The target was the transposon-transfer assisting protein from Eubacteriales.

Target sequence: MIEFSPDEKMMILLYSPGTRSGLIAELKMMQSQLMISEKRLLRLSESVLQKLNKMNDAEFEDMDFFE

Starting nanobody, numbered sequentially along the chain: QVQLQESGGGLVQAGGSLRLSCAASGNTSNISATGWYRQAPGKERELVASISRRGRAQYADSVKGRFTISRDNAKNTVYLQMNSLKPEDTAVYYCAAVTTRRLPGSSYRGKGTMYWGQGTQVTVSS

Structure prediction before any mutation:
Amino acid sequence: MIEFSPDEKMMILLYSPGTRSGLIAELKMMQSQLMISEKRLLRLSESVLQKLNKMNDAEFEDMDFFE
Amino acid sequence: QVQLQESGGGLVQAGGSLRLSCAASGNTSNISATGWYRQAPGKERELVASISRRGRAQYADSVKGRFTISRDNAKNTVYLQMNSLKPEDTAVYYCAAVTTRRLPGSSYRGKGTMYWGQGTQVTVSS
Repeated sequence: MIEFSPDEKMMILLYSPGTRSGLIAELKMMQSQLMISEKRLLRLSESVLQKLNKMNDAEFEDMDFFE
Repeated sequence: QVQLQESGGGLVQAGGSLRLSCAASGNTSNISATGWYRQAPGKERELVASISRRGRAQYADSVKGRFTISRDNAKNTVYLQMNSLKPEDTAVYYCAAVTTRRLPGSSYRGKGTMYWGQGTQVTVSS
């Protein structure tokens, strides 16, 4: 079972448009704009992306990020 | 626009307790989650606890069983009760809120915005 940490869930709330593919796109766009000093955001977003790649759209939609 | 104001920080001996408050004002109806983050000297900022619109609380492993997040909707205020404090809990604590937009008639929503308070210092002496 793929689980997100509490901090990862906050990132998902911040960046997700509501779909798995959209969230992947938004996180990659955010990463391209990070300053080199922003290592926490880079590491956190890489962790989220790895987990998103291991799930399908139905699994993502079934998760309770928004309530 | 959301404004967040923290209070309740201070100096306390190990084993003691503190209660932090985060009062939200402005357009608070779109807040989907509120969280407490902390940053100790030389360390990265980390999420300590969060609470969702529906009241679901989540915690970092390092504080489970010692800290409790709660919300008073009438006051638009989120609290962090910190018990059994340890010197490693010493940090600046920041309140953060994520607002999100929803598409009409859908669970689909646009990207959120994160708002931060200015932070409150918590110092735990040994």

Every structure and every effect on binding described here was computed, and none was measured in an experiment.

The first variant combined T113Y and M114E in the binder's CDR3, where T113 grazed target L14 and M114 rested against it. The pair likely made the nanobody a looser binder than the starting design. No reliable bound structure emerged, so neither the larger ring nor the new charge could be singled out. The starting design remained the current lead.

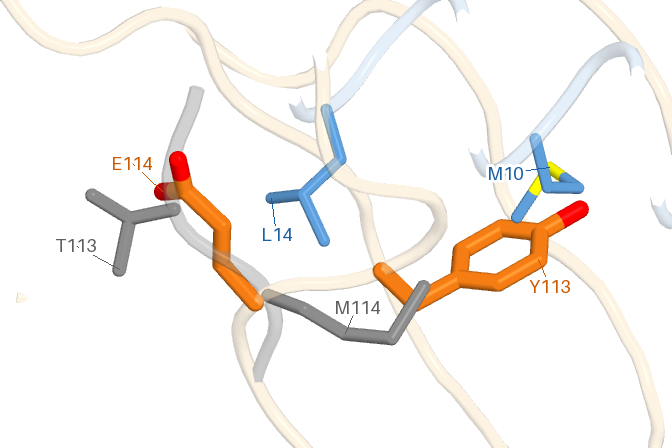
T113Y and M114E overlaid on the lead's pose near target M10 and L14, with old side chains gray, new ones orange and target residues blue. Here and below, any dashes link polar atoms that lie close in one sampled model; the text follows the consensus of the predictions, so the two can differ.

Next came V98W and T113L, also in CDR3. V98 lay against target L13 and L14, and T113 was just within reach of L14. Predicted binding after these mutations deteriorated. The variant could not be placed with confidence, though tryptophan may have been too bulky for the space valine occupied.

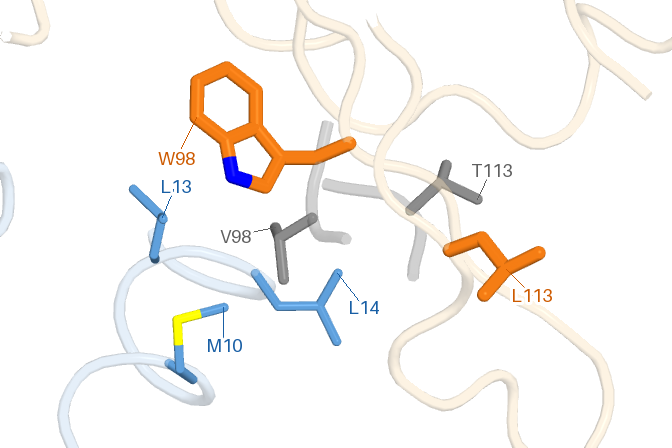
V98W and T113L beside target M10, L13 and L14.

Y108H and G110V changed the middle of CDR3, where Y108 leaned on target P17 and G18, and G110 brushed target S16. Computed affinity for the target worsened. The new contacts were uncertain. Histidine offers less packing surface than tyrosine, and valine restricts a backbone that glycine leaves flexible, so either could have contributed.

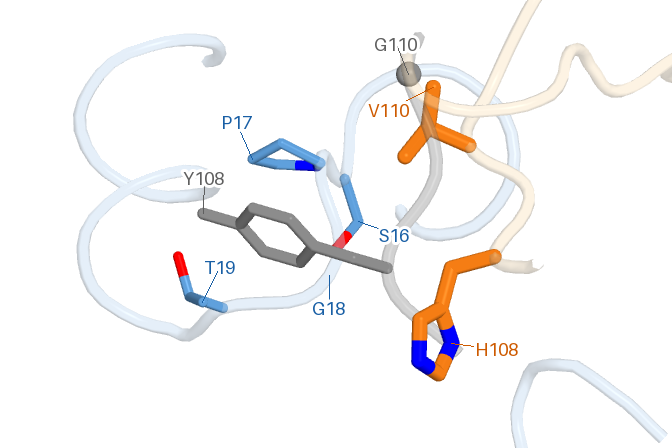
Y108H and G110V overlaid on the lead's pose near target S16, P17, G18 and T19.

In CDR2, S52D replaced a serine with no steady partner, while R54S removed an arginine that touched target E67. The result was expected to bind more loosely than the current lead. It gave no dependable pose, but both mutations made the loop more negative near the target's acidic tail, which may have been unfavorable at these positions.

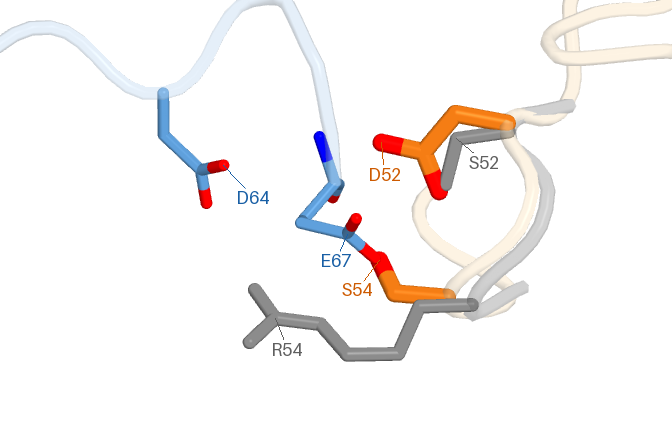
S52D and R54S overlaid on the lead's pose near target D64 and E67.

R54Y then changed that arginine beside target E67 on its own. Modelled binding deteriorated. Although the bound arrangement was unresolved, this single mutation suggested that an aromatic ring could not stand in for a flexible, positively charged side chain near target D64 and E67.

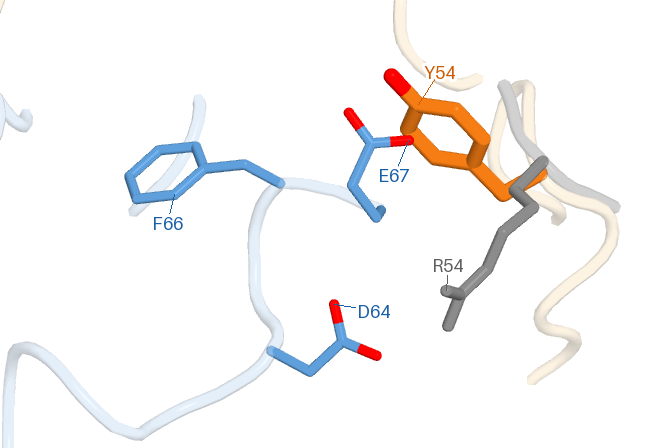
R54Y overlaid on the lead's pose near target D64, F66 and E67.

Another CDR2 variant paired S52Y with Q58E. S52 had no consistent contact, whereas Q58 touched target P6 and K9 and hydrogen-bonded to the lysine. Predicted affinity improved greatly, and this variant became the current lead. Y52 now reached target F66, and E58 kept both of the glutamine's neighbors while forming a salt bridge with K9. Added aromatic packing and a complementary charge were both plausible gains, although their shares could not be separated.

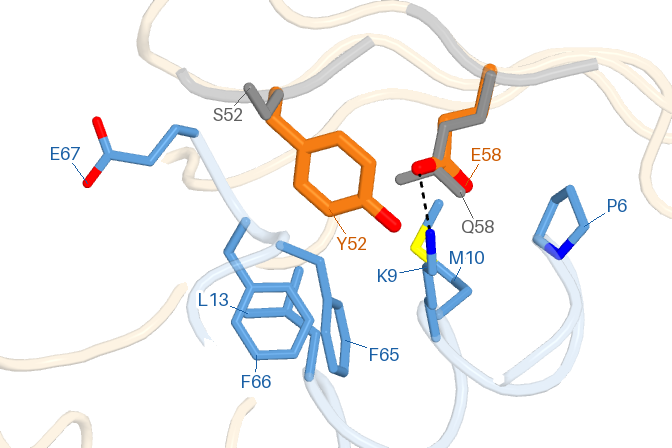
S52Y and Q58E with nearby target residues, including P6, K9 and F66.

Y52H and M114A altered the new CDR2 tyrosine on target F66 and the CDR3 methionine on target L14. Together they likely made a far looser binder than the current lead. There was no trustworthy pose to inspect, but shrinking both side chains could have removed packing at two sites at once.

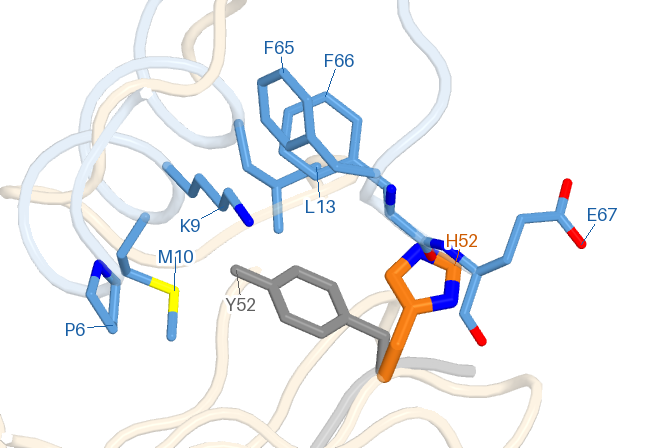
Y52H overlaid on the lead's pose among target residues including K9, L13 and F66.

R53E reversed the charge of a CDR2 residue that had no stable contact with the target. Computed binding improved, and the mutation was carried forward. E53 settled against target F66, as did binder S32, which left target L13. Binder Y52 moved from F66 to target K9, binder R54 gained a salt bridge with target D64, and binder V98 lost its contact with target L14. The benefit may therefore have come from a resettling of the loops around the target's tail, since the glutamate formed no salt bridge with the target itself.

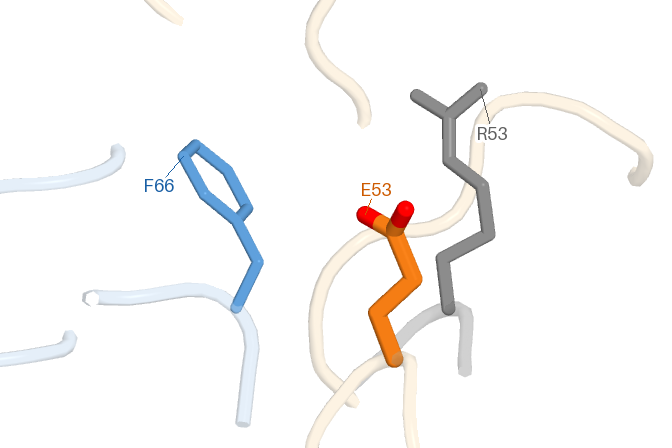
R53E beside target F66.

E58Y and K111M each replaced a charged residue. In CDR2, E58 touched target P6 and paired with K9. In CDR3, K111 lay along target Y15 and P17, made a backbone hydrogen bond with S16 and paired with E26. Expected affinity worsened sharply. The variant's placement was uncertain, but neither replacement could form a salt bridge, and losing both pairs was a likely cause.

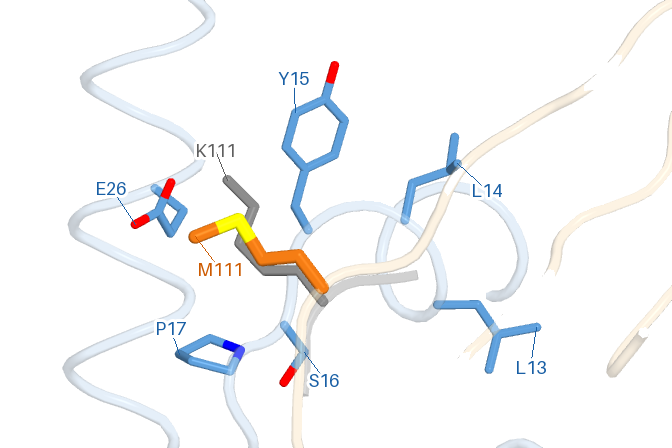
K111M with nearby target residues, including Y15, S16, P17 and E26.

R54Q and Y108T came next. Binder R54 held target D64 through a salt bridge and hydrogen-bonded to the backbone of F66 and E67. Binder Y108 touched target G18, T19 and E61, with a hydrogen bond to the last. The variant was predicted to be a looser binder than the current lead. Q54 retained only packing against E67, and T108 only against G18. Binder G55 also lost its backbone bond to E67, and Y52 took over from E53 on target F66. The shorter side chains apparently could not sustain the polar contacts at either site.

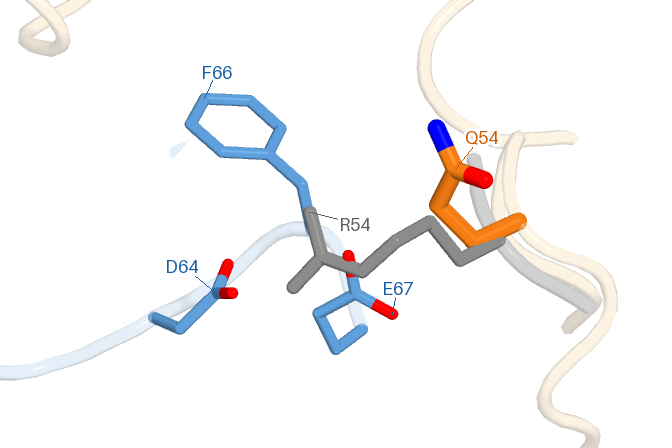
R54Q beside target D64, F66 and E67.

G35F in CDR1 was combined with M114E in CDR3. G35 scarcely reached target M10, while M114 sat against target L14. Modelled binding improved, and both mutations joined the current lead. F35 packed against M10, and E114 still touched L14. Binder framework residue Y37 gained contacts with target D7 and M10, including a hydrogen bond to D7. Binder A33, Y52 and E58 lost packing with target M10, L13 and K9, respectively, though the E58 salt bridge survived.

Phenylalanine plausibly filled the space that glycine had left beside the target's methionine, but it was never tested alone. M114E had also appeared in the unfavorable first variant, so its own contribution remained unclear.

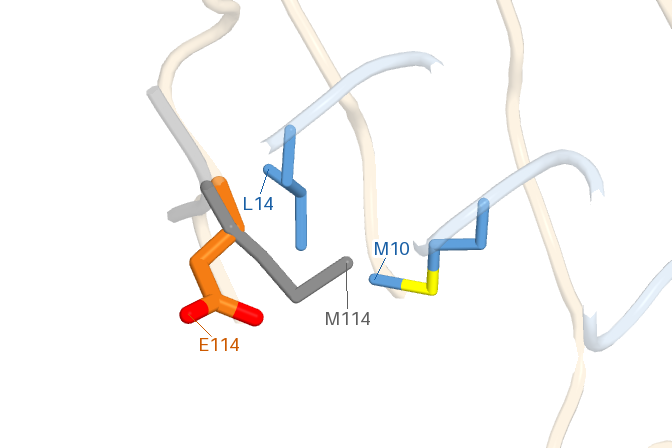
M114E beside target M10 and L14.

F35I and K111Y changed the binder's ring on target M10 and its lysine contacting target Y15, S16 and E26. Computed affinity fell steeply. No convincing complex was obtained. Tyrosine could not replace the charge facing E26, and a branched isoleucine may have covered M10 less well than a flat ring.

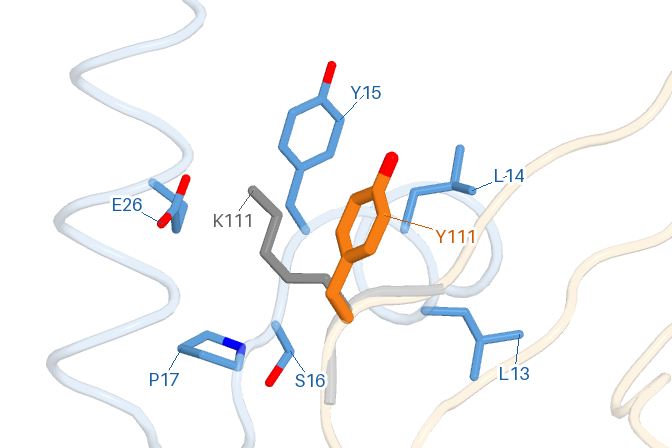
K111Y overlaid on the lead's pose near target residues including Y15, S16 and E26.

R54E and G112R replaced the CDR2 arginine that held target D64, F66 and E67, and a CDR3 glycine whose backbone hydrogen-bonded to that of target L13. They likely produced a much looser binder than the current lead. Without a reliable pose the reasons were tentative: glutamate could have repelled D64, and arginine may not have fitted where the two backbones approached closely.

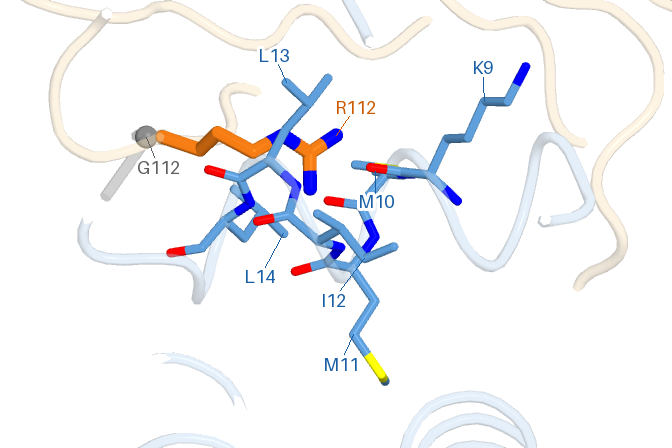
G112R overlaid on the lead's pose beside target residues K9 through L14.

Y52W alone enlarged the CDR2 ring, which by then lay against target K9 and E67. Predicted binding deteriorated greatly. W52 kept K9 and reached target L13 and F65 but no longer touched E67, while binder Y108 lost target T19. The contacts did not readily explain so large a drop. Perhaps the bigger ring disturbed the fit of the target's tail despite finding hydrophobic partners.

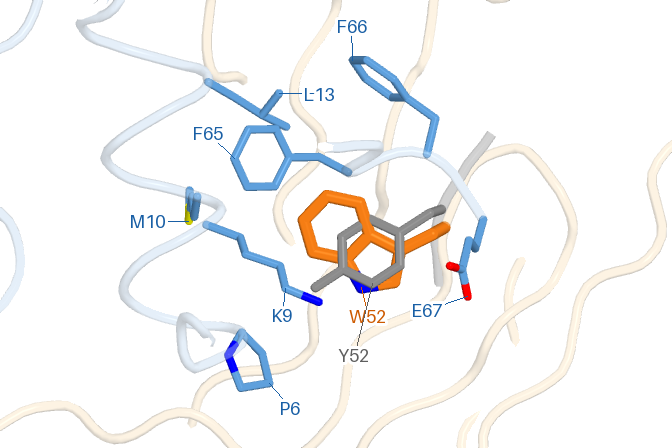
Y52W among target residues including K9, L13, F65 and E67.

R54K and G55N changed adjacent CDR2 residues. R54 engaged target D64, F66 and E67, and G55 made a backbone hydrogen bond with E67. Modelled affinity worsened by a wide margin. K54 kept its backbone bond and packing with E67 but lost D64 and F66, and N55 found no lasting partner. Binder R56 lost its salt bridge to target E67, and binder Y52 and Y108 lost target K9 and T19, respectively. Keeping the positive charge was not enough in this pair. Arginine's branched hydrogen-bonding group, glycine's backbone freedom, or both probably mattered.

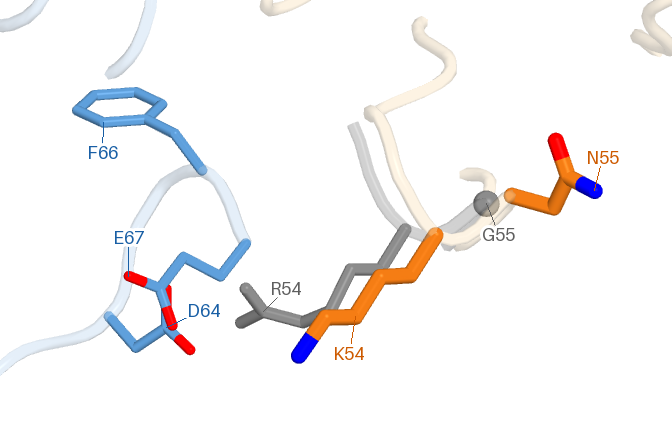
R54K and G55N beside target D64, F66 and E67.

Y52S and Y108I removed two binder tyrosines, the first lying against target K9 and E67 and the second against target G18, T19 and E61. The variant was expected to bind far more loosely than the current lead. S52 touched target F66 and hydrogen-bonded to its backbone, while I108 contacted target G18, F60 and E61 without the hydrogen bond to E61. Binder R54, although unchanged, lost its hydrogen bonds to the backbone of F66 and E67. This suggested that Y52 helped organize the neighboring contacts, though Y108I could also have contributed to the loss.

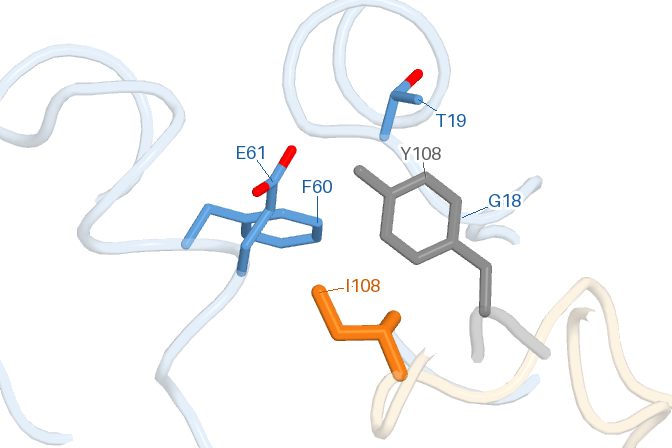
Y108I beside target G18, T19, F60 and E61.

The best design overall carried G35F, S52Y, R53E, Q58E and M114E. It had a confidently modelled interface and was predicted to bind far better than the starting nanobody.

Final sequence: QVQLQESGGGLVQAGGSLRLSCAASGNTSNISATFWYRQAPGKERELVASIYERGRAEYADSVKGRFTISRDNAKNTVYLQMNSLKPEDTAVYYCAAVTTRRLPGSSYRGKGTEYWGQGTQVTVSS

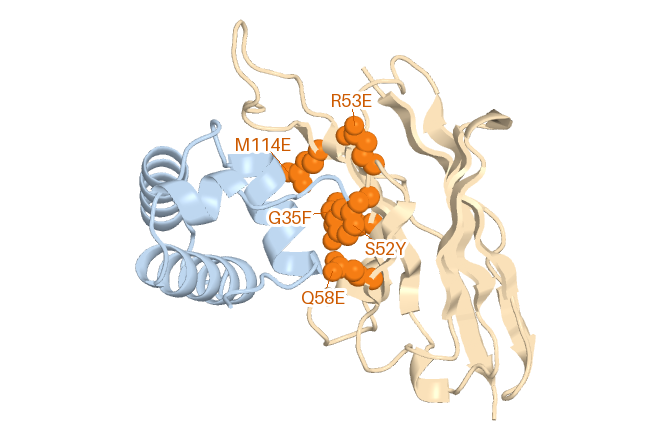
The whole final complex, with the target pale blue, the binder pale orange and side chains that differ from the start as orange spheres.

For this target, the predictions favored a CDR2 fitted closely to the target's tail from D64 to E67, with tyrosine at binder position 52, glutamate at 53, arginine at 54 and glycine at 55. They also favored complementary charges, with binder E58 facing target K9 and binder K111 facing target E26. The target's hydrophobic M10, L13 and L14 were best covered by a design with phenylalanine at 35, a compact valine at 98 and glycine at 112, with glutamate tolerated at 114. Binder Y108 supplied both packing and a hydrogen bond to target E61, while framework Y37 and E44, never mutated, engaged target D7 and R43.

The clearest things to avoid, each isolated by a single mutation, were tryptophan at binder position 52 and tyrosine at 54. Paired mutations also argued against every other replacement tried for R54, against removing the salt bridges or the tyrosines at 52 and 108, and against adding side chains at G55, G110 or G112, although they left individual contributions unresolved.